The target is a transcriptional regulator of the Lrp/AsnC family, from Pseudomonadota. Its binding site consists of an exposed strand, the helix beside it and nearby loop residues.

Target sequence: MDDLDRKLIAQLRLDGRMPVAMLAAKLDVSRGTIQKRLDKLINSNAIRGFTVRTREEIDTNILRAMMNIKTSGKKPAAIIKALNGLPEVVALYTTNGVWDYVAELRAETLADFDRVLREVRSIDGVATTETSLLLGSV

Starting minibinder, 79 residues: SNYVYERIRMILNLRQARKFAAEPNISPELREGFELAKAVLKKHPKGEALLTIDVMFDENDNVDTDYDVELLPSDDDHQ

This is the structural model for those sequences.
Amino acid sequence: MDDLDRKLIAQLRLDGRMPVAMLAAKLDVSRGTIQKRLDKLINSNAIRGFTVRTREEIDTNILRAMMNIKTSGKKPAAIIKALNGLPEVVALYTTNGVWDYVAELRAETLADFDRVLREVRSIDGVATTETSLLLGSV
Amino acid sequence: SNYVYERIRMILNLRQARKFAAEPNISPELREGFELAKAVLKKHPKGEALLTIDVMFDENDNVDTDYDVELLPSDDDHQ
């Protein structure tokens, strides 16, 4: 990944819908160059997808949580795949220390949140979860 | 021999405890936790509580639970 790729990603973090023509103008390259780089980044999984940010009041009915996950140490690729396969897992991080992963969860209902708890504890190799439900910001 | 430990924590007020205790299609462990938090918060209706639910699942699908409800201090002084 070179400097142009980093600049392209930085612009898309600010506006994921920025037109190719505007990206080309801002980065002082051709539109063809932007399109080839974008295709490369997507096909290589350097860009894994796009998302939306919403206002807090639109999201007030969404249940948000942080889940700490400890595993038995076997088959980490399979565990990561299973976790990322859950739509309610909106971000997944590796950590150092007692926990192996931290997942950010968003669920539309308490029943969905409860189902996600069941699905995570059913993943082969998951030993402990600690989930903090985030009901407000301070 | 394969135990899974699950801890769930949240800070909630009486309105939230009533809402969550009434939610359909949730596990008995969650429902009981919310009912306990609701009972505490009914005695302190302007307060908040920290609910902690600890569940251990063993190989035979046996479930062992522990609940803690801690009423949080209120800060209603000053401007």

All structures and binding effects described here are computed, not measured. Each design alters the incumbent, the best binder so far, and its changes are kept only if it takes over. Changes are always in the binder, and residues numbered above 100 are always the target's.

## Design 1

What do Val4Ile, Arg9Lys and Ile11Asn, all in the binder's first strand, do?

Prediction: Binding is essentially unchanged, and the starting design stays. Ile4 rests against Arg121 as valine does, and Lys9 keeps the backbone hydrogen bonds to Thr131 and Leu133. Position 11 only grazes Leu135 either way.

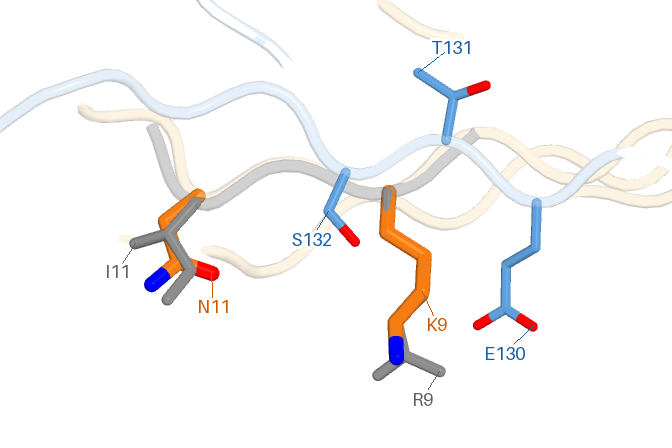
Arg9Lys and Ile11Asn near Glu130, Thr131 and Ser132, with old side chains gray, new ones orange and target residues blue. Throughout, dashed lines are the polar contacts of just the one model drawn; the text follows the consensus of the predictions, so the two can differ.

## Design 2

How do Tyr5Val and Met10Leu affect the same strand?

Prediction: The design comes out far behind. Tyr5 lies against Thr128 and forms backbone hydrogen bonds with Ala127 and Thr129; valine keeps only the Thr129 link. Leu10 adds Leu135 to its Leu133 contact, so position 5 is the likelier cause.

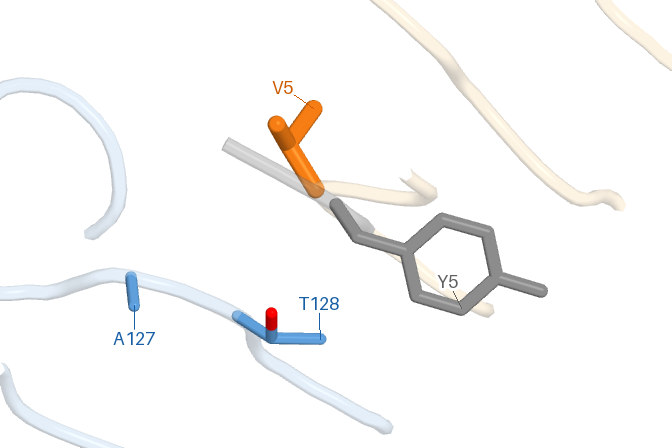
Tyr5Val beside Ala127 and Thr128.

## Design 3

What follows from Arg9Ile and, in the second strand, Phe57Tyr?

Prediction: Binding is improved, and this becomes the incumbent. Ile9, a branched residue suited to strands, keeps its backbone bonds and adds packing against Glu130. Tyr57 still leans on Arg121, and its hydroxyl allows a hydrogen bond too. Either change could be responsible.

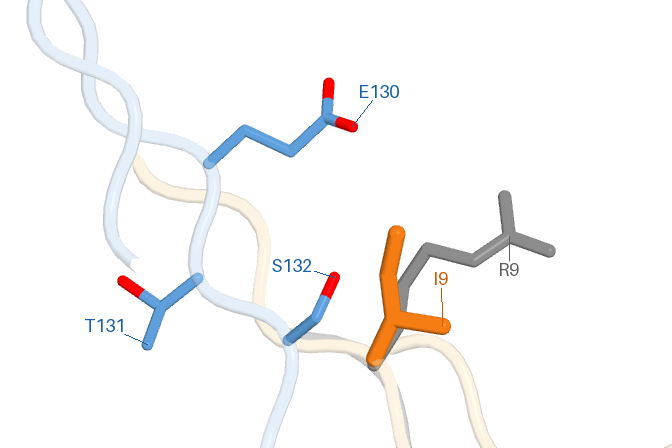
Arg9Ile beside Glu130, Thr131 and Ser132.

## Design 4

How does the binder fare with Val4Leu and Glu6Arg?

Prediction: Affinity is much lower. The salt bridge from Glu6 to Arg121 gives way to two neighboring positive charges, which probably repel. Leu4 also leaves Arg121, and Tyr5 loses its backbone bond to Ala127.

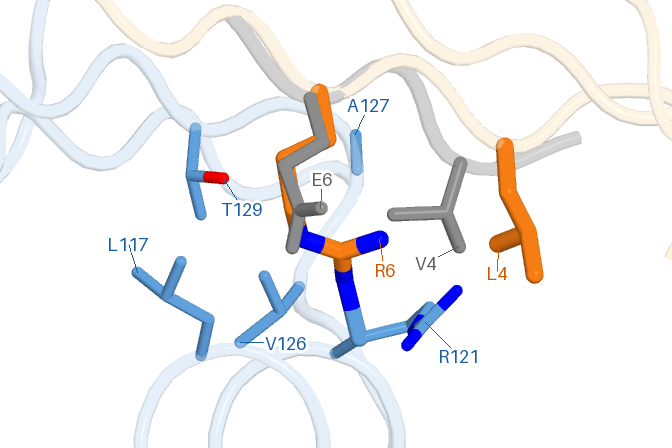
Glu6Arg and Val4Leu amid Leu117, Arg121, Val126, Ala127 and Thr129.

## Design 5

What happens with Arg7Gln, Ile9Gln and Leu12Tyr along the first strand?

Prediction: This design is far inferior by the score. Gln7 preserves arginine's contacts, and position 12 still just brushes Leu135. Gln9 keeps its backbone bonds but loses the packing on Glu130, which may explain part of the drop.

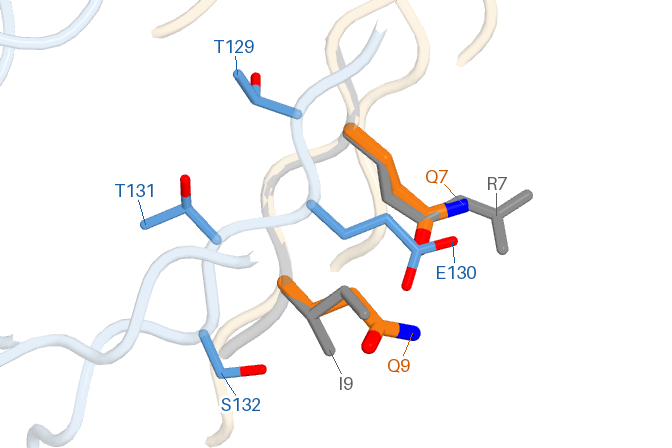
Ile9Gln and Arg7Gln along target residues Thr129 to Ser132.

## Design 6

What is the effect of Tyr5Arg, Glu6Arg and, in the second helix, Leu30Thr?

Prediction: They are expected to hurt greatly, and no reliable bound arrangement emerges. In the incumbent these positions meet Thr128, Arg121 and Asp114, respectively. Extra positive charge near Arg121 is a plausible problem, but there are no new contacts to judge from.

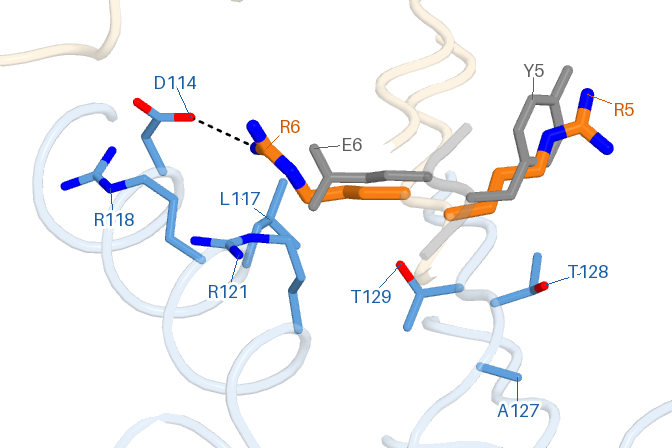
Tyr5Arg and Glu6Arg, with target residues including Leu117, Arg121 and Thr128.

## Design 7

Do Ile11Lys and Leu12Ile matter, farther along the first strand?

Prediction: Binding is reduced. Both original residues only skim Leu135; Lys11 still does, while Ile12 has no stable partner. Such marginal contacts do not explain the loss.

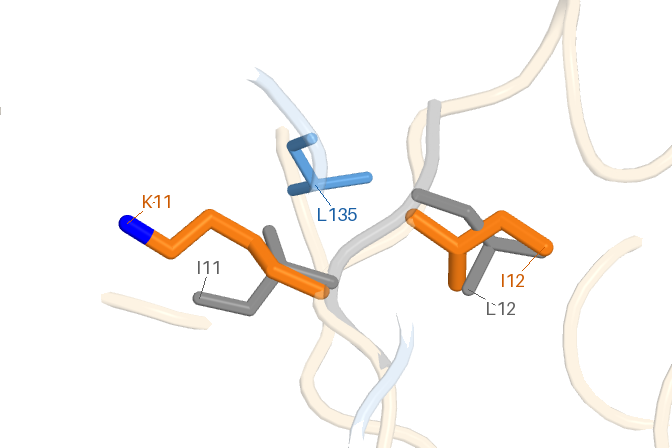
Ile11Lys and Leu12Ile near Leu135.

## Design 8

What comes of Ile8Leu with the loop changes Pro24Lys and Asn25Asp?

Prediction: The design falls behind the incumbent. Position 8 shifts from Leu117 to Phe113 and Thr131, so side-chain shape may matter on this largely hydrophobic patch. The loop contacts remain faint, although Asp25 brings a negative charge near Asp114.

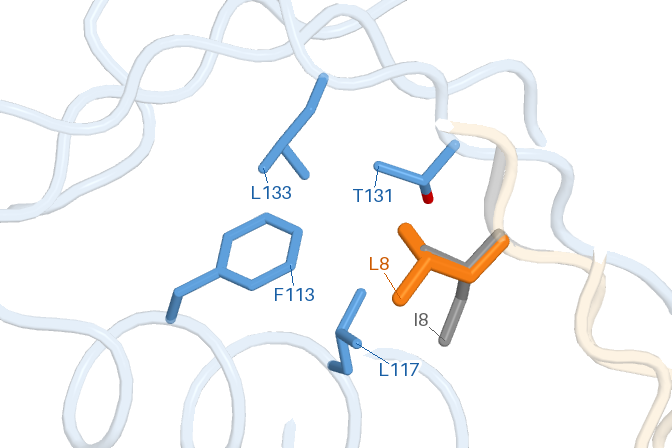
Ile8Leu among Phe113, Leu117, Thr131 and Leu133.

## Design 9

How do Glu6Ser, Leu30Arg and Tyr57Ala work together?

Prediction: Affinity is far lower. Ser6 trades the Arg121 salt bridge for a hydrogen bond to Thr129, and Ala57 cannot hydrogen-bond to Arg121 as tyrosine does. Arg30 gains a salt bridge with Asp114 but sits near the like-charged Arg121. New contacts elsewhere evidently do not compensate.

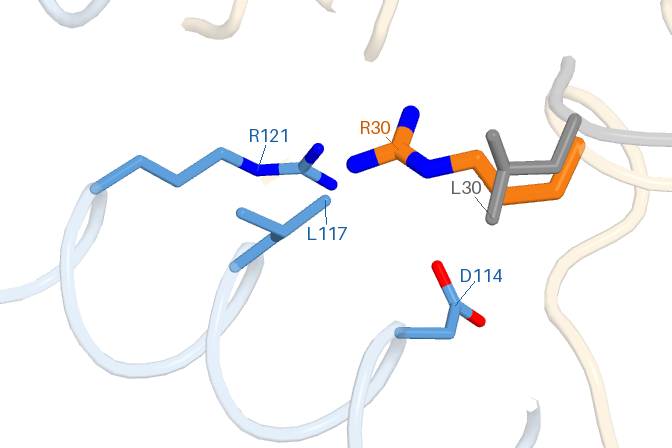
Leu30Arg near Asp114, Leu117 and Arg121.

## Design 10

Where do Leu30Val and Tyr57Phe leave the binder?

Prediction: It ends up far behind. The shorter Val30 hardly reaches Asp114, and Phe57 packs against Arg121 without the hydrogen bond. The binder's Gln16 and Phe20 also lose Leu135, suggesting a wider shift in fit.

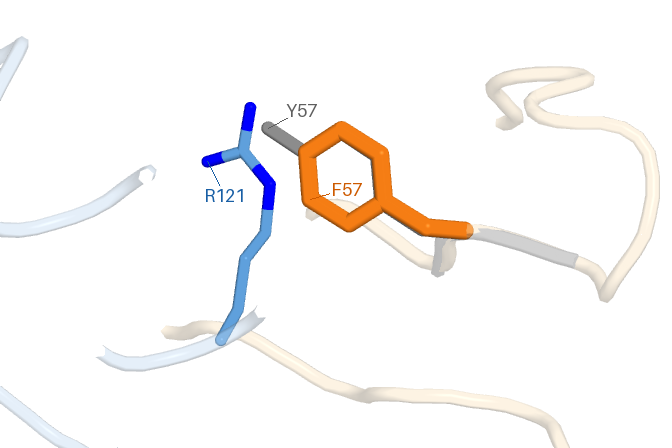
Tyr57Phe beside Arg121.

## Design 11

What about Tyr3Asp, just before the first strand, with Glu6Asn?

Prediction: Binding is sharply reduced. Asp3 loses tyrosine's light touch on Ala127. Asn6, like serine, bonds to Thr129 and gives up Arg121, perhaps because it is too short to engage both.

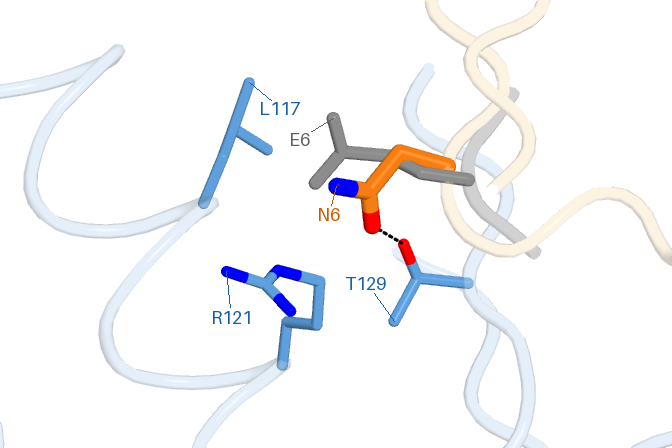
Glu6Asn near Leu117, Arg121 and Thr129.

## Design 12

What do Arg7Pro, Phe20Val in the first helix and Glu23Met in the following loop bring?

Prediction: The result is far inferior by the score, with no dependable pose. Proline lacks the backbone NH that helps Arg7 pair with Thr129 and Thr131. Valine is probably too small to replace Phe20 against the target's Leu63, Leu110 and Leu135. The effect of replacing Glu23, beside Leu110, cannot be separated out.

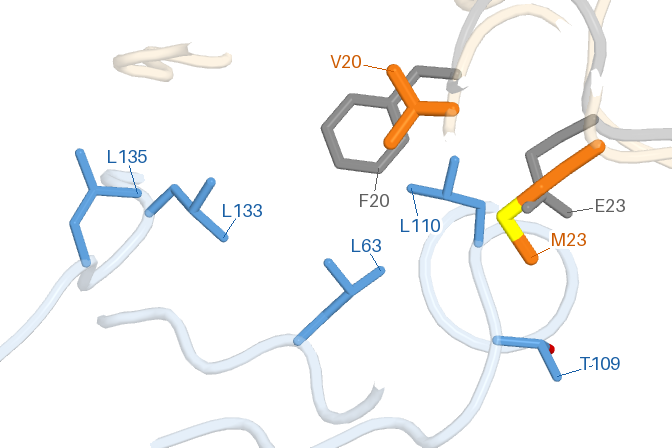
Phe20Val and Glu23Met, with target residues including Leu63, Leu110 and Leu135.

## Design 13

How does the first strand respond to Glu6Phe, Arg7Tyr and Ile9Asn?

Prediction: Affinity is much lower, and the binder's placement is uncertain. Phenylalanine cannot form Glu6's salt bridge, and asparagine favors strands less than isoleucine. Either could disturb the pairing, as might Tyr7 opposite Glu130.

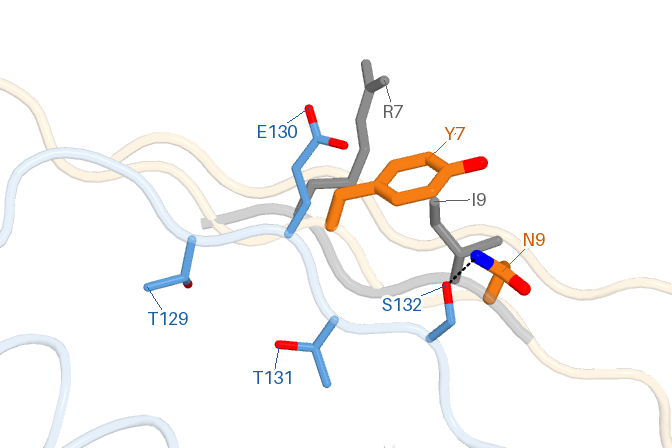
Ile9Asn and Arg7Tyr along target residues Thr129 to Ser132.

## Design 14

What results from Val4Arg plus Leu30Ala and Phe34Leu in the second helix?

Prediction: The combination is expected to hurt badly. Arg4 swaps packing against Arg121 for a hydrogen bond to its backbone. Ala30 loses Asp114 and Leu34 scarcely meets Leu110, so the smaller side chains probably leave the target helix poorly covered.

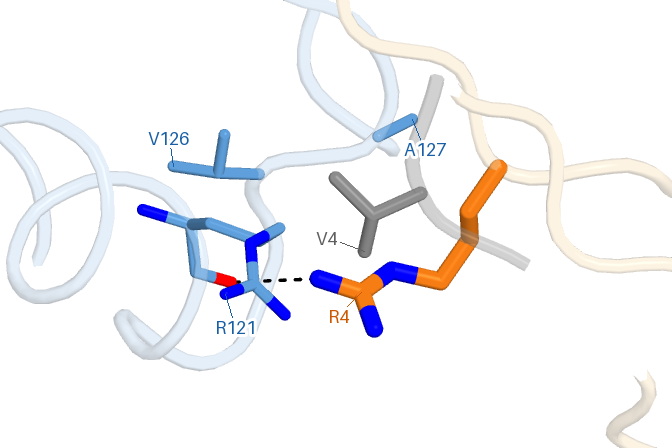
Val4Arg near Arg121, Val126 and Ala127.

## Design 15

How do Tyr3Val, Phe20Glu and Glu23Phe compare with the incumbent?

Prediction: They come out behind. Glu20 loses the target's Leu63 and puts a charge against Leu110 and Leu135, a likely penalty. Phe23 extends its reach from Leu110 to Thr109 and Ala111, while position 3 remains marginal.

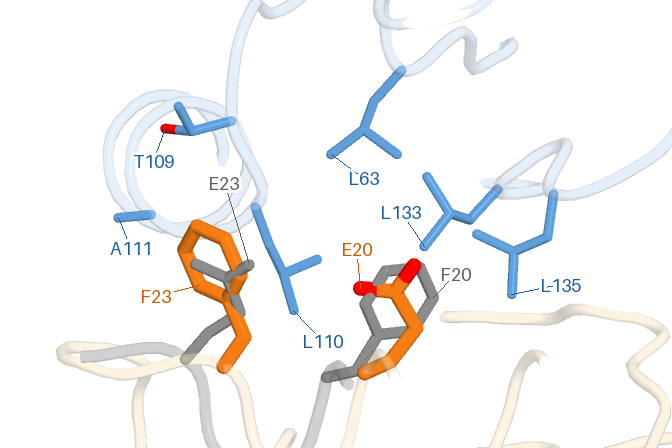
Phe20Glu and Glu23Phe, with target residues including Leu63, Leu110 and Ala111.

## Design 16

What do Tyr5Arg, Glu23Asn and Lys42Glu do to binding?

Prediction: It is reduced. Arg5 and Asn23 keep their predecessors' contacts, and position 42, in the second helix, has none that last. Phe20 slips off the target's Leu63, but the contacts otherwise offer little explanation.

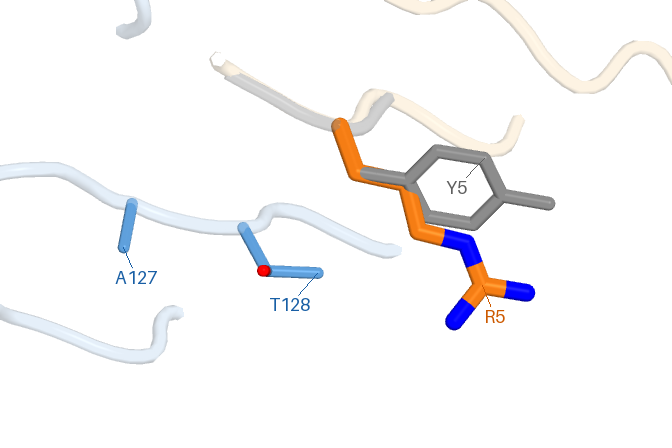
Tyr5Arg beside Ala127 and Thr128.

## Design 17

What happens when Glu6Gln joins Gln16His and Lys19Glu in the first helix?

Prediction: Affinity is higher, and this design takes over as incumbent. Gln6 gives up the salt bridge but hydrogen-bonds to Arg121, Thr129 and the Leu117 backbone, while packing against Leu117 and Arg121. Its long side chain and amide, which both donates and accepts hydrogen bonds, plausibly explain the gain, though the change is not tested alone. His16 keeps the Leu135 contact, and Glu19 loses a faint one with the target's Thr60 and Asn61.

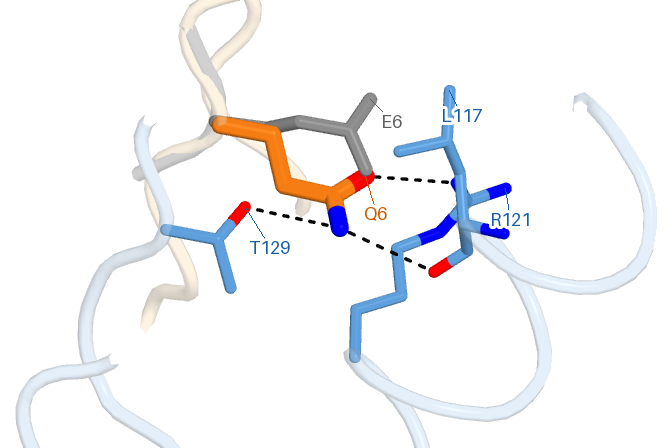
Glu6Gln among Leu117, Arg121 and Thr129.

## Design 18

What is the outcome of Arg7Tyr with Phe34Leu?

Prediction: The design is inferior by the score. Tyr7 retains the backbone bonds and Glu130 contact and adds Thr128. Leu34 again nearly loses Leu110, and the binder's Ile8 parts from Phe113, pointing to looser hydrophobic packing as a possible cause.

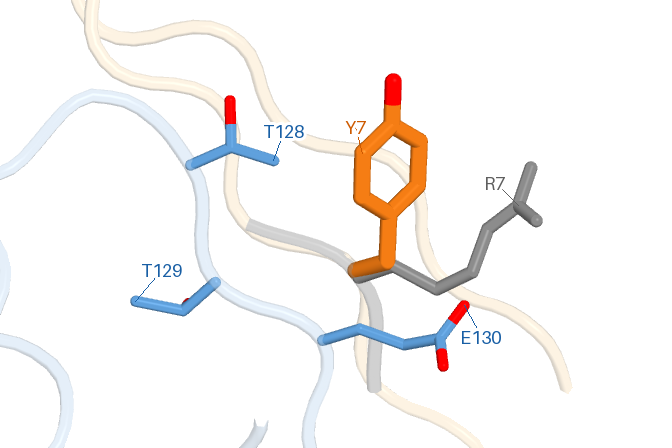
Arg7Tyr beside Thr128, Thr129 and Glu130.

## What the target asks of a binder

Design 17 is the best overall, carrying Glu6Gln, Arg9Ile, Gln16His, Lys19Glu and Phe57Tyr. Its predicted binding is far better than the starting design's, and its interface is modelled with confidence.

Final sequence: SNYVYQRIIMILNLRHAREFAAEPNISPELREGFELAKAVLKKHPKGEALLTIDVMYDENDNVDTDYDVELLPSDDDHQ

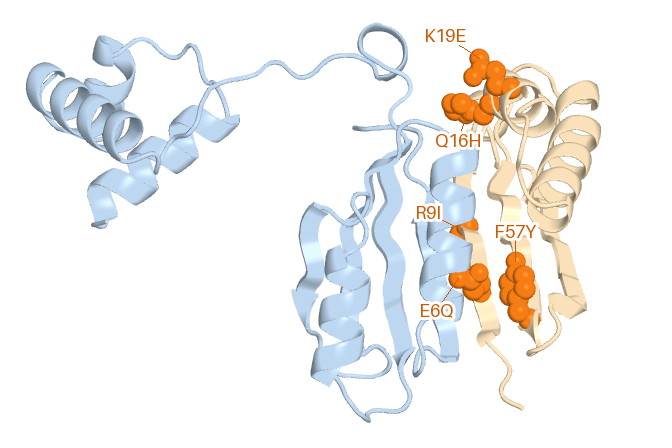
The final complex, with the target pale blue, the binder pale orange and side chains that differ from the start as orange spheres.

The predictions favor a binder strand whose backbone, through Tyr5, Arg7 and Ile9, pairs with the target from Ala127 to Leu133. Around Arg121 they favor a long, neutral hydrogen-bonding residue in Gln6, a hydroxyl-bearing ring in Tyr57 and a compact Val4. Hydrophobic side chains cover the target's nonpolar surface: Ile8 on Phe113 and Leu117, Met10 on Leu133 and Leu135, and the rings of Phe20 and Phe34 on Leu110. Leu30 rests against Asp114, which the binder's Ser27 hydrogen-bonds.

The predictions disfavor arginine or short polar residues at position 6, proline in the pairing strand, charge at position 20, and smaller side chains at 20, 30 and 34. Because every design combines changes, these single-position preferences remain inferences.